The starting design was a 67-residue minibinder that lay with two helices against its target, a tail assembly chaperone E/41/14-like protein from Burkholderia.

Target sequence: MEGNENKPRKVQPPVISIELEDPIKVKSNGEEEVITELSLCEPTLDQIETFLKVATSKGPIKAVRALISEQSKVPEMGLGKIKAREYYRAQEYLMFFLSPQEEDDPEGNAAGSQ

Starting binder sequence: SEEEALMAQLRAILRALMRRLRFLRRLKAAGKLSPKQRKFKKLVKRVLRQNKDAAGEEEEEEEEEDD

Predicted structure:
Amino acid sequence: MEGNENKPRKVQPPVISIELEDPIKVKSNGEEEVITELSLCEPTLDQIETFLKVATSKGPIKAVRALISEQSKVPEMGLGKIKAREYYRAQEYLMFFLSPQEEDDPEGNAAGSQ
Amino acid sequence: SEEEALMAQLRAILRALMRRLRFLRRLKAAGKLSPKQRKFKKLVKRVLRQNKDAAGEEEEEEEEEDD
């Protein structure tokens, strides 16, 4: 995590792309794909619900990996091939949206609050 | 070590969930907790309970007040 001297949570944009320093190869239906980036976005309420259910059944670490896999379309096995710094950046990005920072908001804006 | 890195990952996740729980408790106190958010609150509490050692969280005391 860069910027460890600054302890506050960094505001995250609704969409990011994390470039992989070393592209990875994954197989899909017998075809190889080369992945050069992780594309992530603010989770929907349904994605948060699925995340929480996986966290109760398989643990929080597995749940984060599954959420990254779902959004980026990179198989979970492939996520083991990226650099730790890239993985932790993806995790930090998504976790930001699980914890609203501001005052109470109308229920419809919990994931999108400023 | 590898174990220390995994614990740091876990704590970061649990910290985000604890903040989410705090937000949901404020909504309940204000009478603004939707049915969907009630479900989220229950799930978040369950995850935190399952990971109590890493979360460093006290036992919950609010669950007796729902009326």

On the binder's first helix, Gln9 hydrogen-bonded to the target's Gln91, while Leu10 and Ile13 rested against the target's Pro60 and Ile61. Further along, Ala16 met the target's Met95 and Arg20 its Leu98. On the second helix, Phe40, Leu43 and Val44 gathered around the target's Leu52, and Lys39 formed a salt bridge with its Glu49. Beyond them, Arg46, Val47 and Gln50 met the target's Thr56, and Asn51 its Pro60.

All structures and outcomes here were computed, and none was measured in a laboratory. Each trial made substitutions in the best design so far and was compared with it.

With Ala16Glu+Arg19Phe, the complex was predicted to form less readily. Glu16 kept the contact with the target's Met95 and added a salt bridge to its Arg9, while Phe19 settled against the target's Ser99, which arginine had only grazed. The added contacts did not explain the decline, although a carboxylate beside nonpolar Met95 may have been costly.

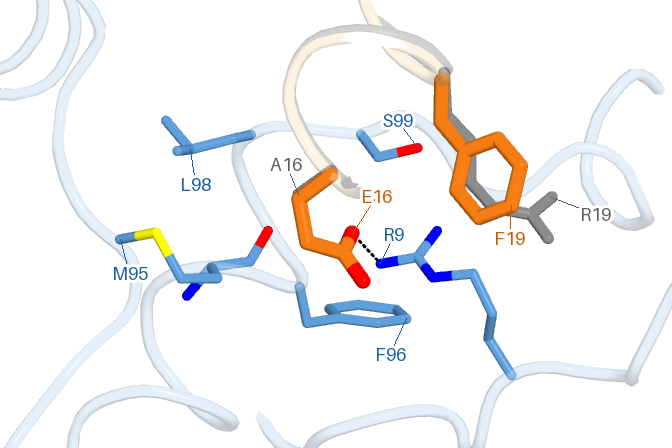
Ala16Glu+Arg19Phe near the target's Arg9, Met95 and Ser99, with old side chains gray, new ones orange and target residues blue. The close-ups each come from a single predicted structure, whose polar contacts are dashed; a bond that most other predictions lack is treated as absent in the text.

Leu27Asn+Lys32Ala was expected to lower affinity sharply, and the binder could no longer be placed reliably on the target. Leu27 had made no lasting target contact, and Lys32, in a loop, had only brushed the target's Glu107. Neither accounted for the loss, which may have arisen within the binder's own fold.

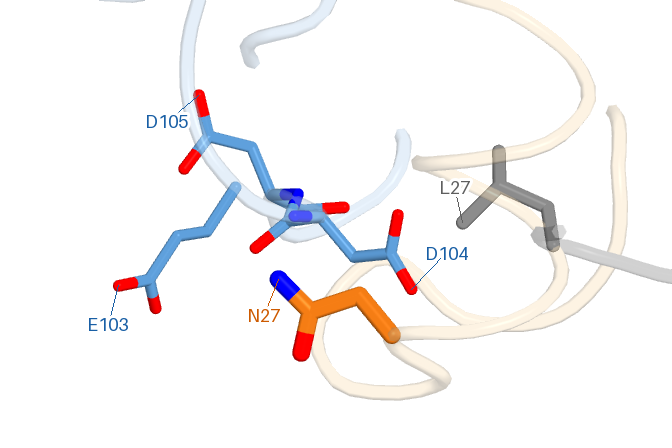
Leu27Asn overlaid on the earlier design's pose, with the target's Glu103, Asp104 and Asp105.

The binder with Gln9Asn was predicted to bind about as avidly as the best design so far. The shorter amide still touched the target's Tyr88 and hydrogen-bonded to its Gln91, although a backbone hydrogen bond with Gln91 disappeared. Either amide seemed to serve, and glutamine was retained.

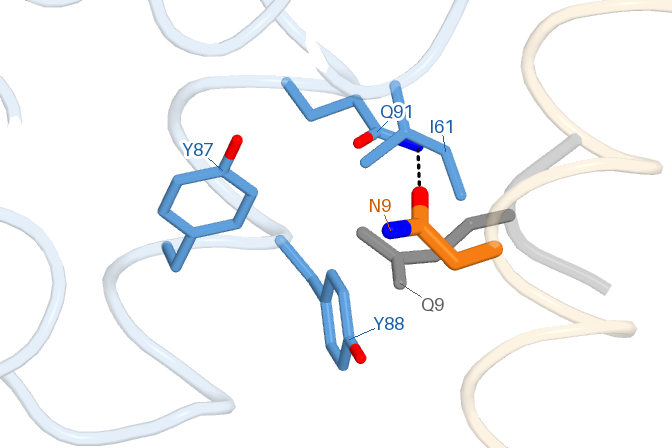
Gln9Asn beside the target's Tyr88 and Gln91.

After Arg19Ser+Gln50Ser, the modelled complex formed less readily. Position 19 merely exchanged a glancing contact with the target's Ser99 for one with its Pro100. Gln50, however, had lain against the target's Thr56 and hydrogen-bonded to its backbone, and the shorter serine did neither. That was a plausible cause, though the pairing left it unproven.

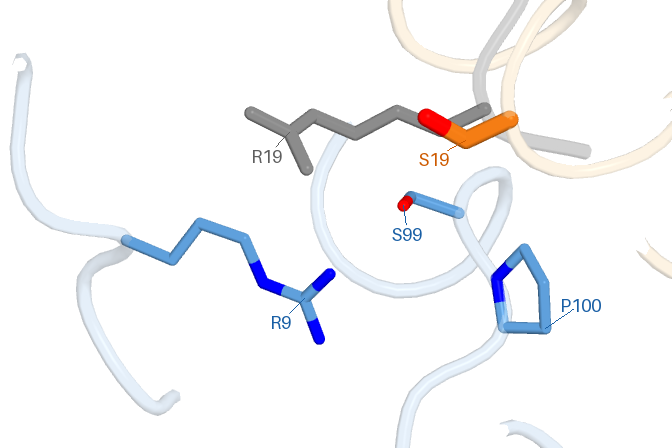
Arg19Ser with the target's Arg9, Ser99 and Pro100.

Ala16Lys+Leu33Met was expected to reduce affinity greatly, and it left the binding arrangement uncertain. Leu33, in the loop, had had no regular partner on the target. Lysine put a long, charged chain where alanine had met the target's Met95, near its positive Arg9, so crowding or repulsion may have contributed.

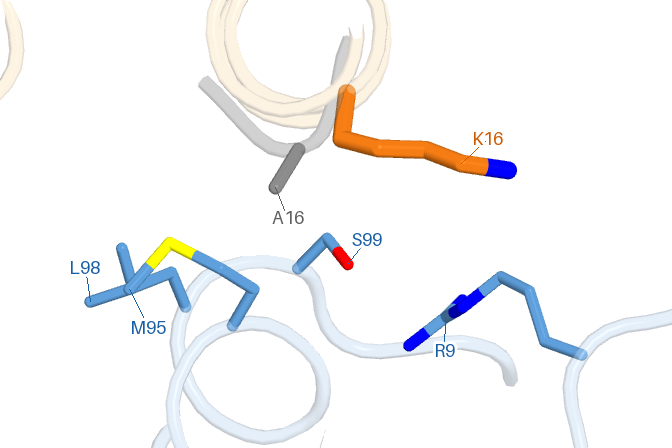
Ala16Lys overlaid on the earlier design's pose, near the target's Arg9, Met95 and Leu98.

With Leu14Tyr, the binder was predicted to bind far less avidly. Leucine had barely reached the target's Pro60. Tyrosine lay against it, but the binder's Leu10 lost its own contact with that proline. The larger ring may therefore have disturbed the seating of the first helix.

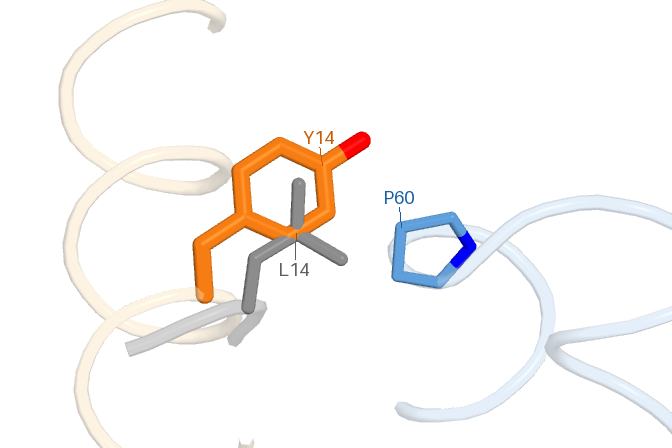
Leu14Tyr beside the target's Pro60.

With Arg46Lys+Asn51Arg, the complex was predicted to form much less readily, and no dependable placement emerged. Arg46 had rested on the target's Thr56 and Asn51 on its Pro60. Lysine preserved the charge at position 46, whereas arginine brought both bulk and charge to position 51, making it the likelier culprit.

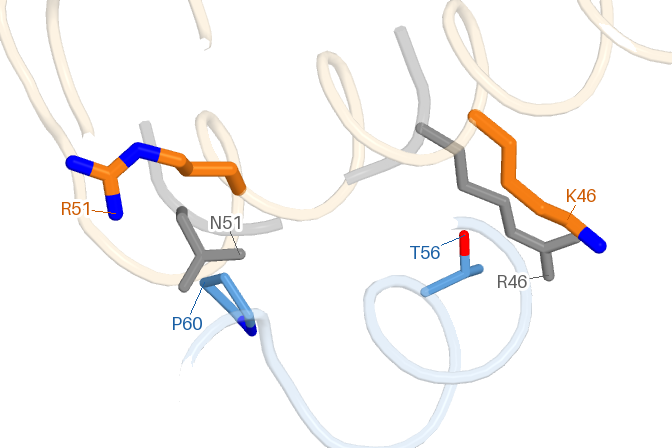
Arg46Lys+Asn51Arg with the target's Thr56 and Pro60.

Asn51Val was expected to lower affinity steeply, again with no reliable arrangement of the complex. This trial isolated position 51. A nonpolar side chain might seem suited to the target's Pro60, but valine branches close to the backbone and lacks asparagine's hydrogen-bonding amide. The site appeared to depend on asparagine's particular shape or polarity.

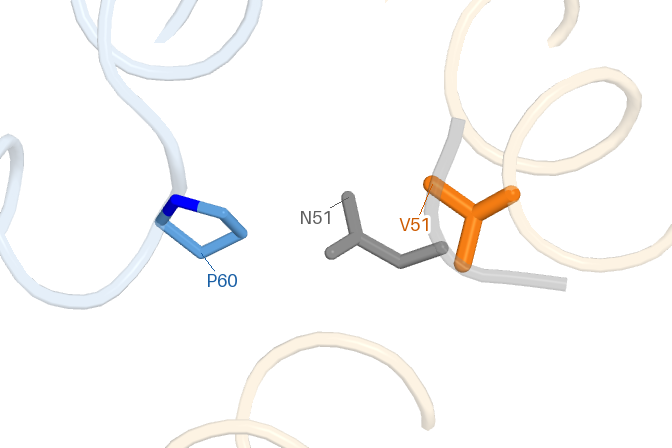
Asn51Val overlaid on the earlier design's pose, next to the target's Pro60.

The binder with Lys36Arg+Val47Ile was predicted to bind more avidly, and it became the best design so far. Lys36 had only skimmed the target's Leu45 and Asp46. Arginine, whose broad charged group can engage neighboring carboxylates, lay along Leu45 and formed salt bridges with the target's Asp46 and Glu49, although the binder's Phe40 lost touch with Leu45. Ile47 kept valine's contacts with the target's Ala55 and Thr56, and with its extra carbon also reached Leu52. Either substitution or both could have supplied the gain, and both were carried forward.

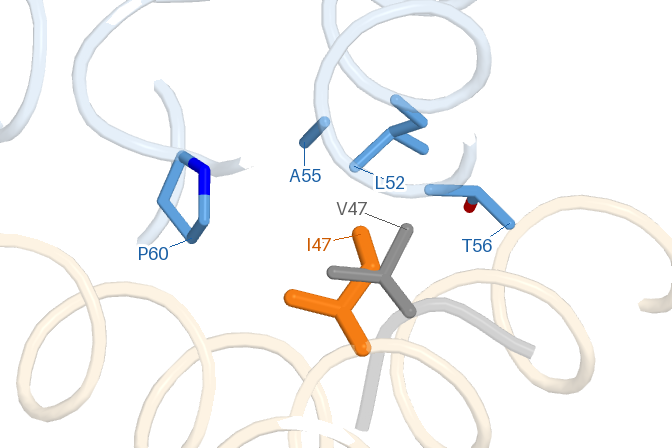
Val47Ile among the target's Leu52, Ala55, Thr56 and Pro60.

With Arg20Phe, the complex was predicted to form more readily, and this substitution was also carried forward. Arginine had leaned on the target's Leu98. Phenylalanine kept that contact and extended to the target's Ile48 and Leu52. Replacing a charged side chain with a nonpolar one probably suited this hydrophobic patch, where a charge would lose water and find no partner.

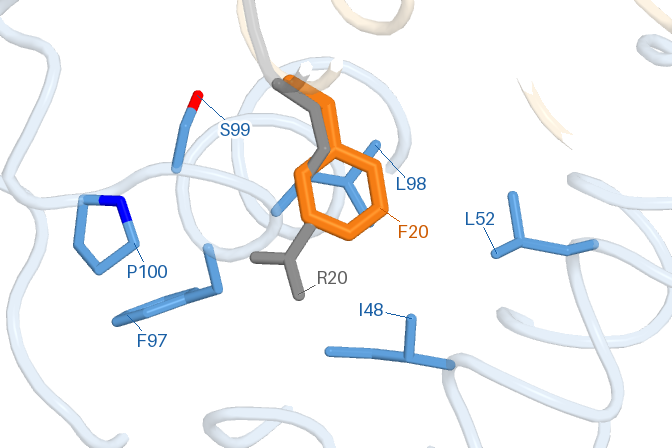
Arg20Phe with the target's Ile48, Leu52 and Leu98.

Ala5Asp+Ile47Arg was expected to cut affinity severely, and the binder's position became uncertain. Ala5 had made no persistent target contact, but Ile47 had nestled against the target's Leu52, Ala55 and Thr56. A long, charged arginine in that largely nonpolar space was the more probable source of trouble.

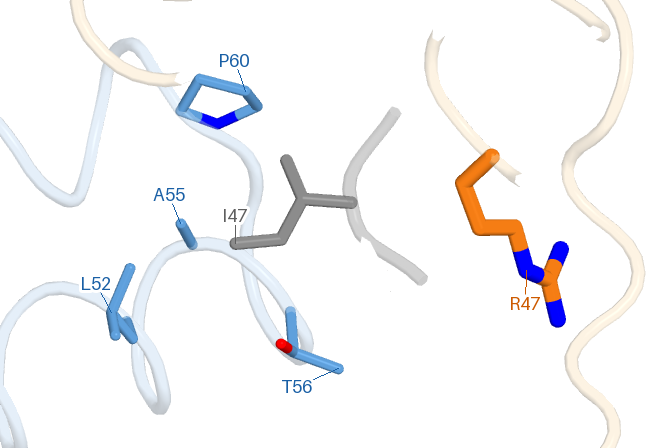
Ile47Arg overlaid on the earlier design's pose, among the target's Leu52, Ala55 and Thr56.

With Phe23Trp, the binder was predicted to bind about as avidly as before. Both rings lay against the target's Ser99, which the binder's Arg19 now touched as well. This loop of the target apparently had room for a larger ring without rewarding it, and Phe23 stayed.

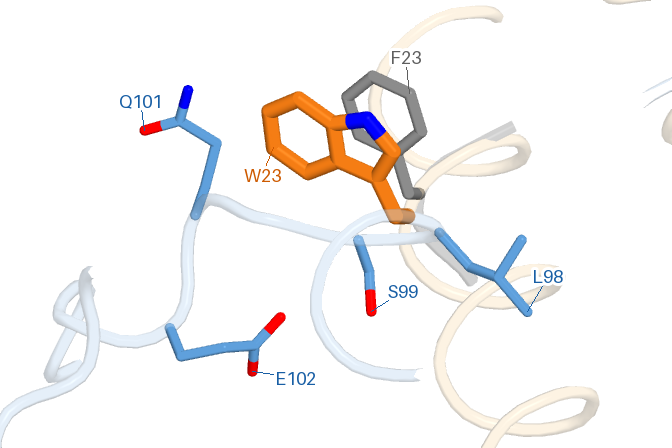
Phe23Trp near the target's Leu98, Ser99 and Glu102.

After Ala16Leu+Phe20Asn, the modelled complex formed less readily. Leu16 met the target's Met95, just as alanine had. Asn20 touched the target's Leu98 and hydrogen-bonded to its backbone, but gave up the contacts with its Ile48 and Leu52. A polar side chain probably served that patch poorly, although leucine's bulk at position 16 could also have mattered.

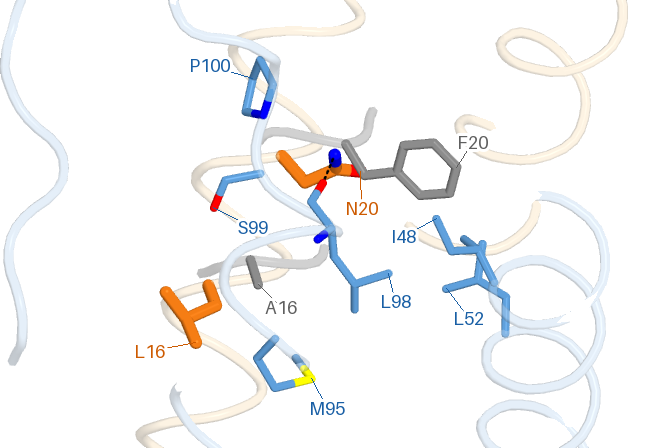
Ala16Leu+Phe20Asn with the target's Ile48, Leu52, Met95 and Leu98.

Arg22Gln was expected to leave affinity essentially intact. Arginine had formed a salt bridge with the target's Glu102, which the neutral glutamine only grazed. An ion pair on a loop may contribute little because water competes for both charges. Arg22 was retained.

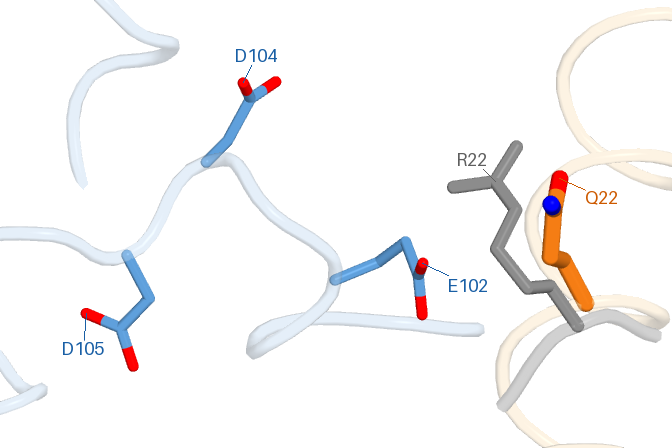
Arg22Gln near the target's Glu102, Asp104 and Asp105.

The binder with Ala5His+Phe20Leu was predicted to bind about as avidly as the best design so far, and was not adopted. His5 made a faint contact with the target's Ala84. Leu20 touched the target's Ser99 in place of Ile48, Leu52 and Leu98, so the contacts did not explain why nothing was lost. Unless histidine compensated, nonpolar character at position 20 may have mattered more than the ring's exact contacts.

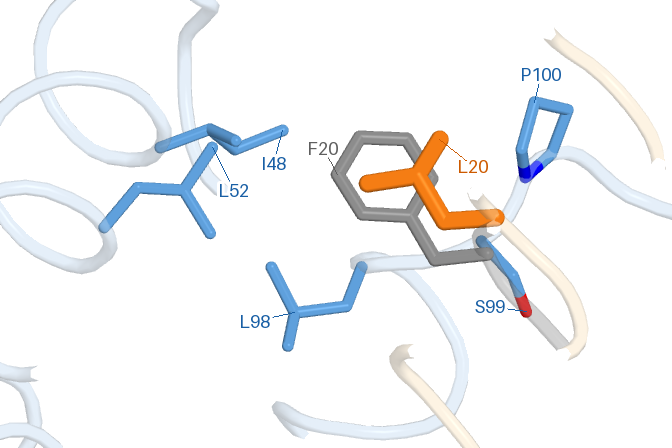
Phe20Leu with the target's Ile48, Leu52, Leu98 and Ser99.

With Phe40Tyr, the complex was predicted to form about as readily. Tyrosine kept the ring's contacts with the target's Ile48, Glu49 and Leu52, and also touched Leu45 and hydrogen-bonded to its backbone. The new bond may only have repaid the cost of taking a hydroxyl out of water. Phe40 remained.

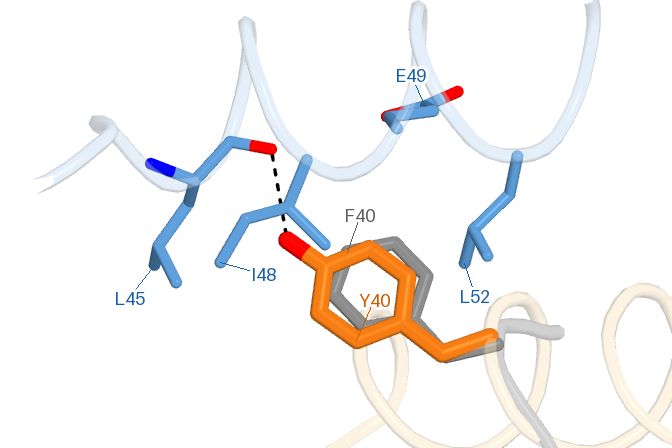
Phe40Tyr among the target's Leu45, Ile48, Glu49 and Leu52.

Leu17Trp+Arg36Leu was expected to lower affinity greatly, and it gave no trustworthy placement. Leu17 had lain just within reach of the target's Phe51, Leu52 and Leu98, where tryptophan may have been too large. Leucine at position 36 could not form arginine's salt bridges with the target's Asp46 and Glu49. The two effects could not be separated.

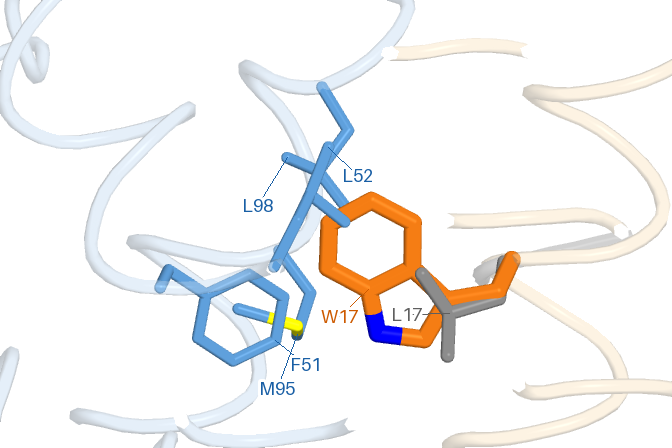
Leu17Trp overlaid on the earlier design's pose, near the target's Phe51, Leu52 and Leu98.

With Leu14Phe+Leu17Pro, the binder was predicted to bind far less avidly, and its position was unresolved. Both leucines had touched the target lightly, Leu14 at Pro60 and Leu17 around Leu52. Proline lacks the backbone hydrogen that a helix needs and may have broken the first helix, while phenylalanine put a ring where tyrosine had already fared badly.

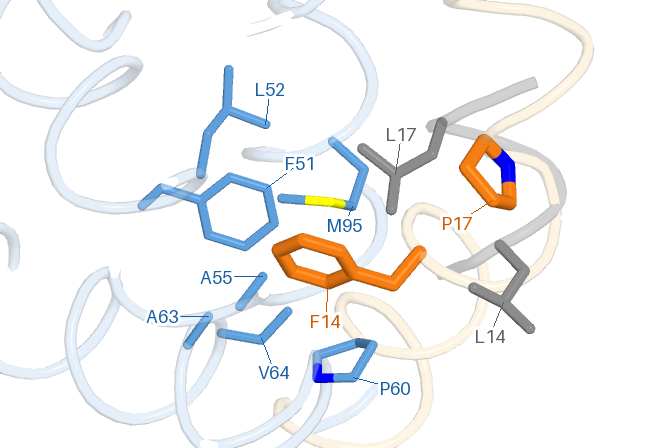
Leu14Phe+Leu17Pro overlaid on the earlier design's pose, with the target's Phe51, Leu52, Pro60 and Met95.

With Arg19His+Leu43Phe, the complex was predicted to form much less readily, and it could not be modelled with confidence. Arg19 had lain against the target's Glu102 and Arg9, despite sharing the latter's charge, and Leu43 against its Leu52. Phenylalanine may have overcrowded the group around Leu52, but histidine could not be ruled out.

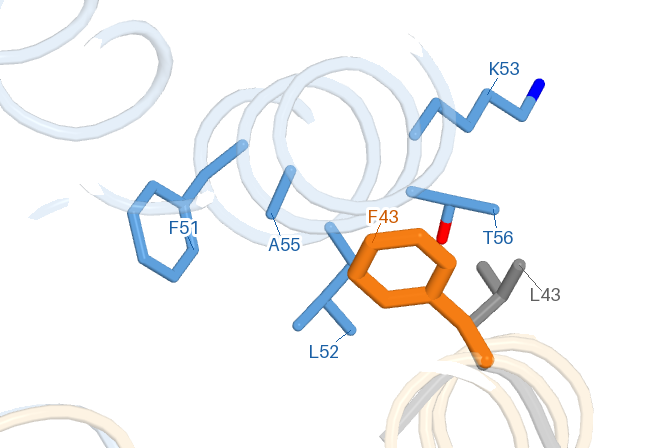
Leu43Phe with the target's Phe51, Leu52, Lys53, Ala55 and Thr56.

The best design overall carried Arg20Phe+Lys36Arg+Val47Ile. It was predicted to bind far better than the starting design, with a confidently modelled interface.

Final binder sequence: SEEEALMAQLRAILRALMRFLRFLRRLKAAGKLSPRQRKFKKLVKRILRQNKDAAGEEEEEEEEEDD

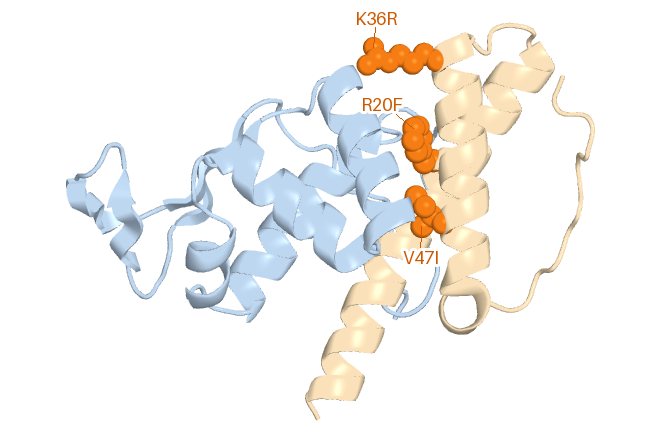
The whole final complex, with the target pale blue, the binder pale orange and the side chains that differ from the start as orange spheres.

The predictions favored a binder that covered the target's hydrophobic surface with well-fitted nonpolar side chains. Binder positions 20, 40, 43, 44 and 47 surrounded the target's Leu52, with phenylalanine or perhaps leucine at 20, phenylalanine or tyrosine at 40, and medium-sized aliphatic residues at the rest. The binder's Leu10 and Ile13, never varied, covered the target's Pro60 and Ile61.

Around this core, the favored design placed Arg36 and Lys39 against the target's acidic Asp46 and Glu49 patch, an amide at position 9 against its Gln91, Gln50 against the backbone of its Thr56, and Asn51 beside its Pro60. Binder positions 22 and 23 were tolerant of the changes tried.

The clearest things to avoid, on these predictions, were an aromatic ring at binder position 14 and the replacement of Asn51. Paired substitutions argued more tentatively against enlarging Ala16, Leu17 or Leu43, putting proline in the first helix, shortening Gln50, or placing polar or charged side chains at positions 20 and 47. An added hydrogen bond or salt bridge did not by itself ensure better predicted binding.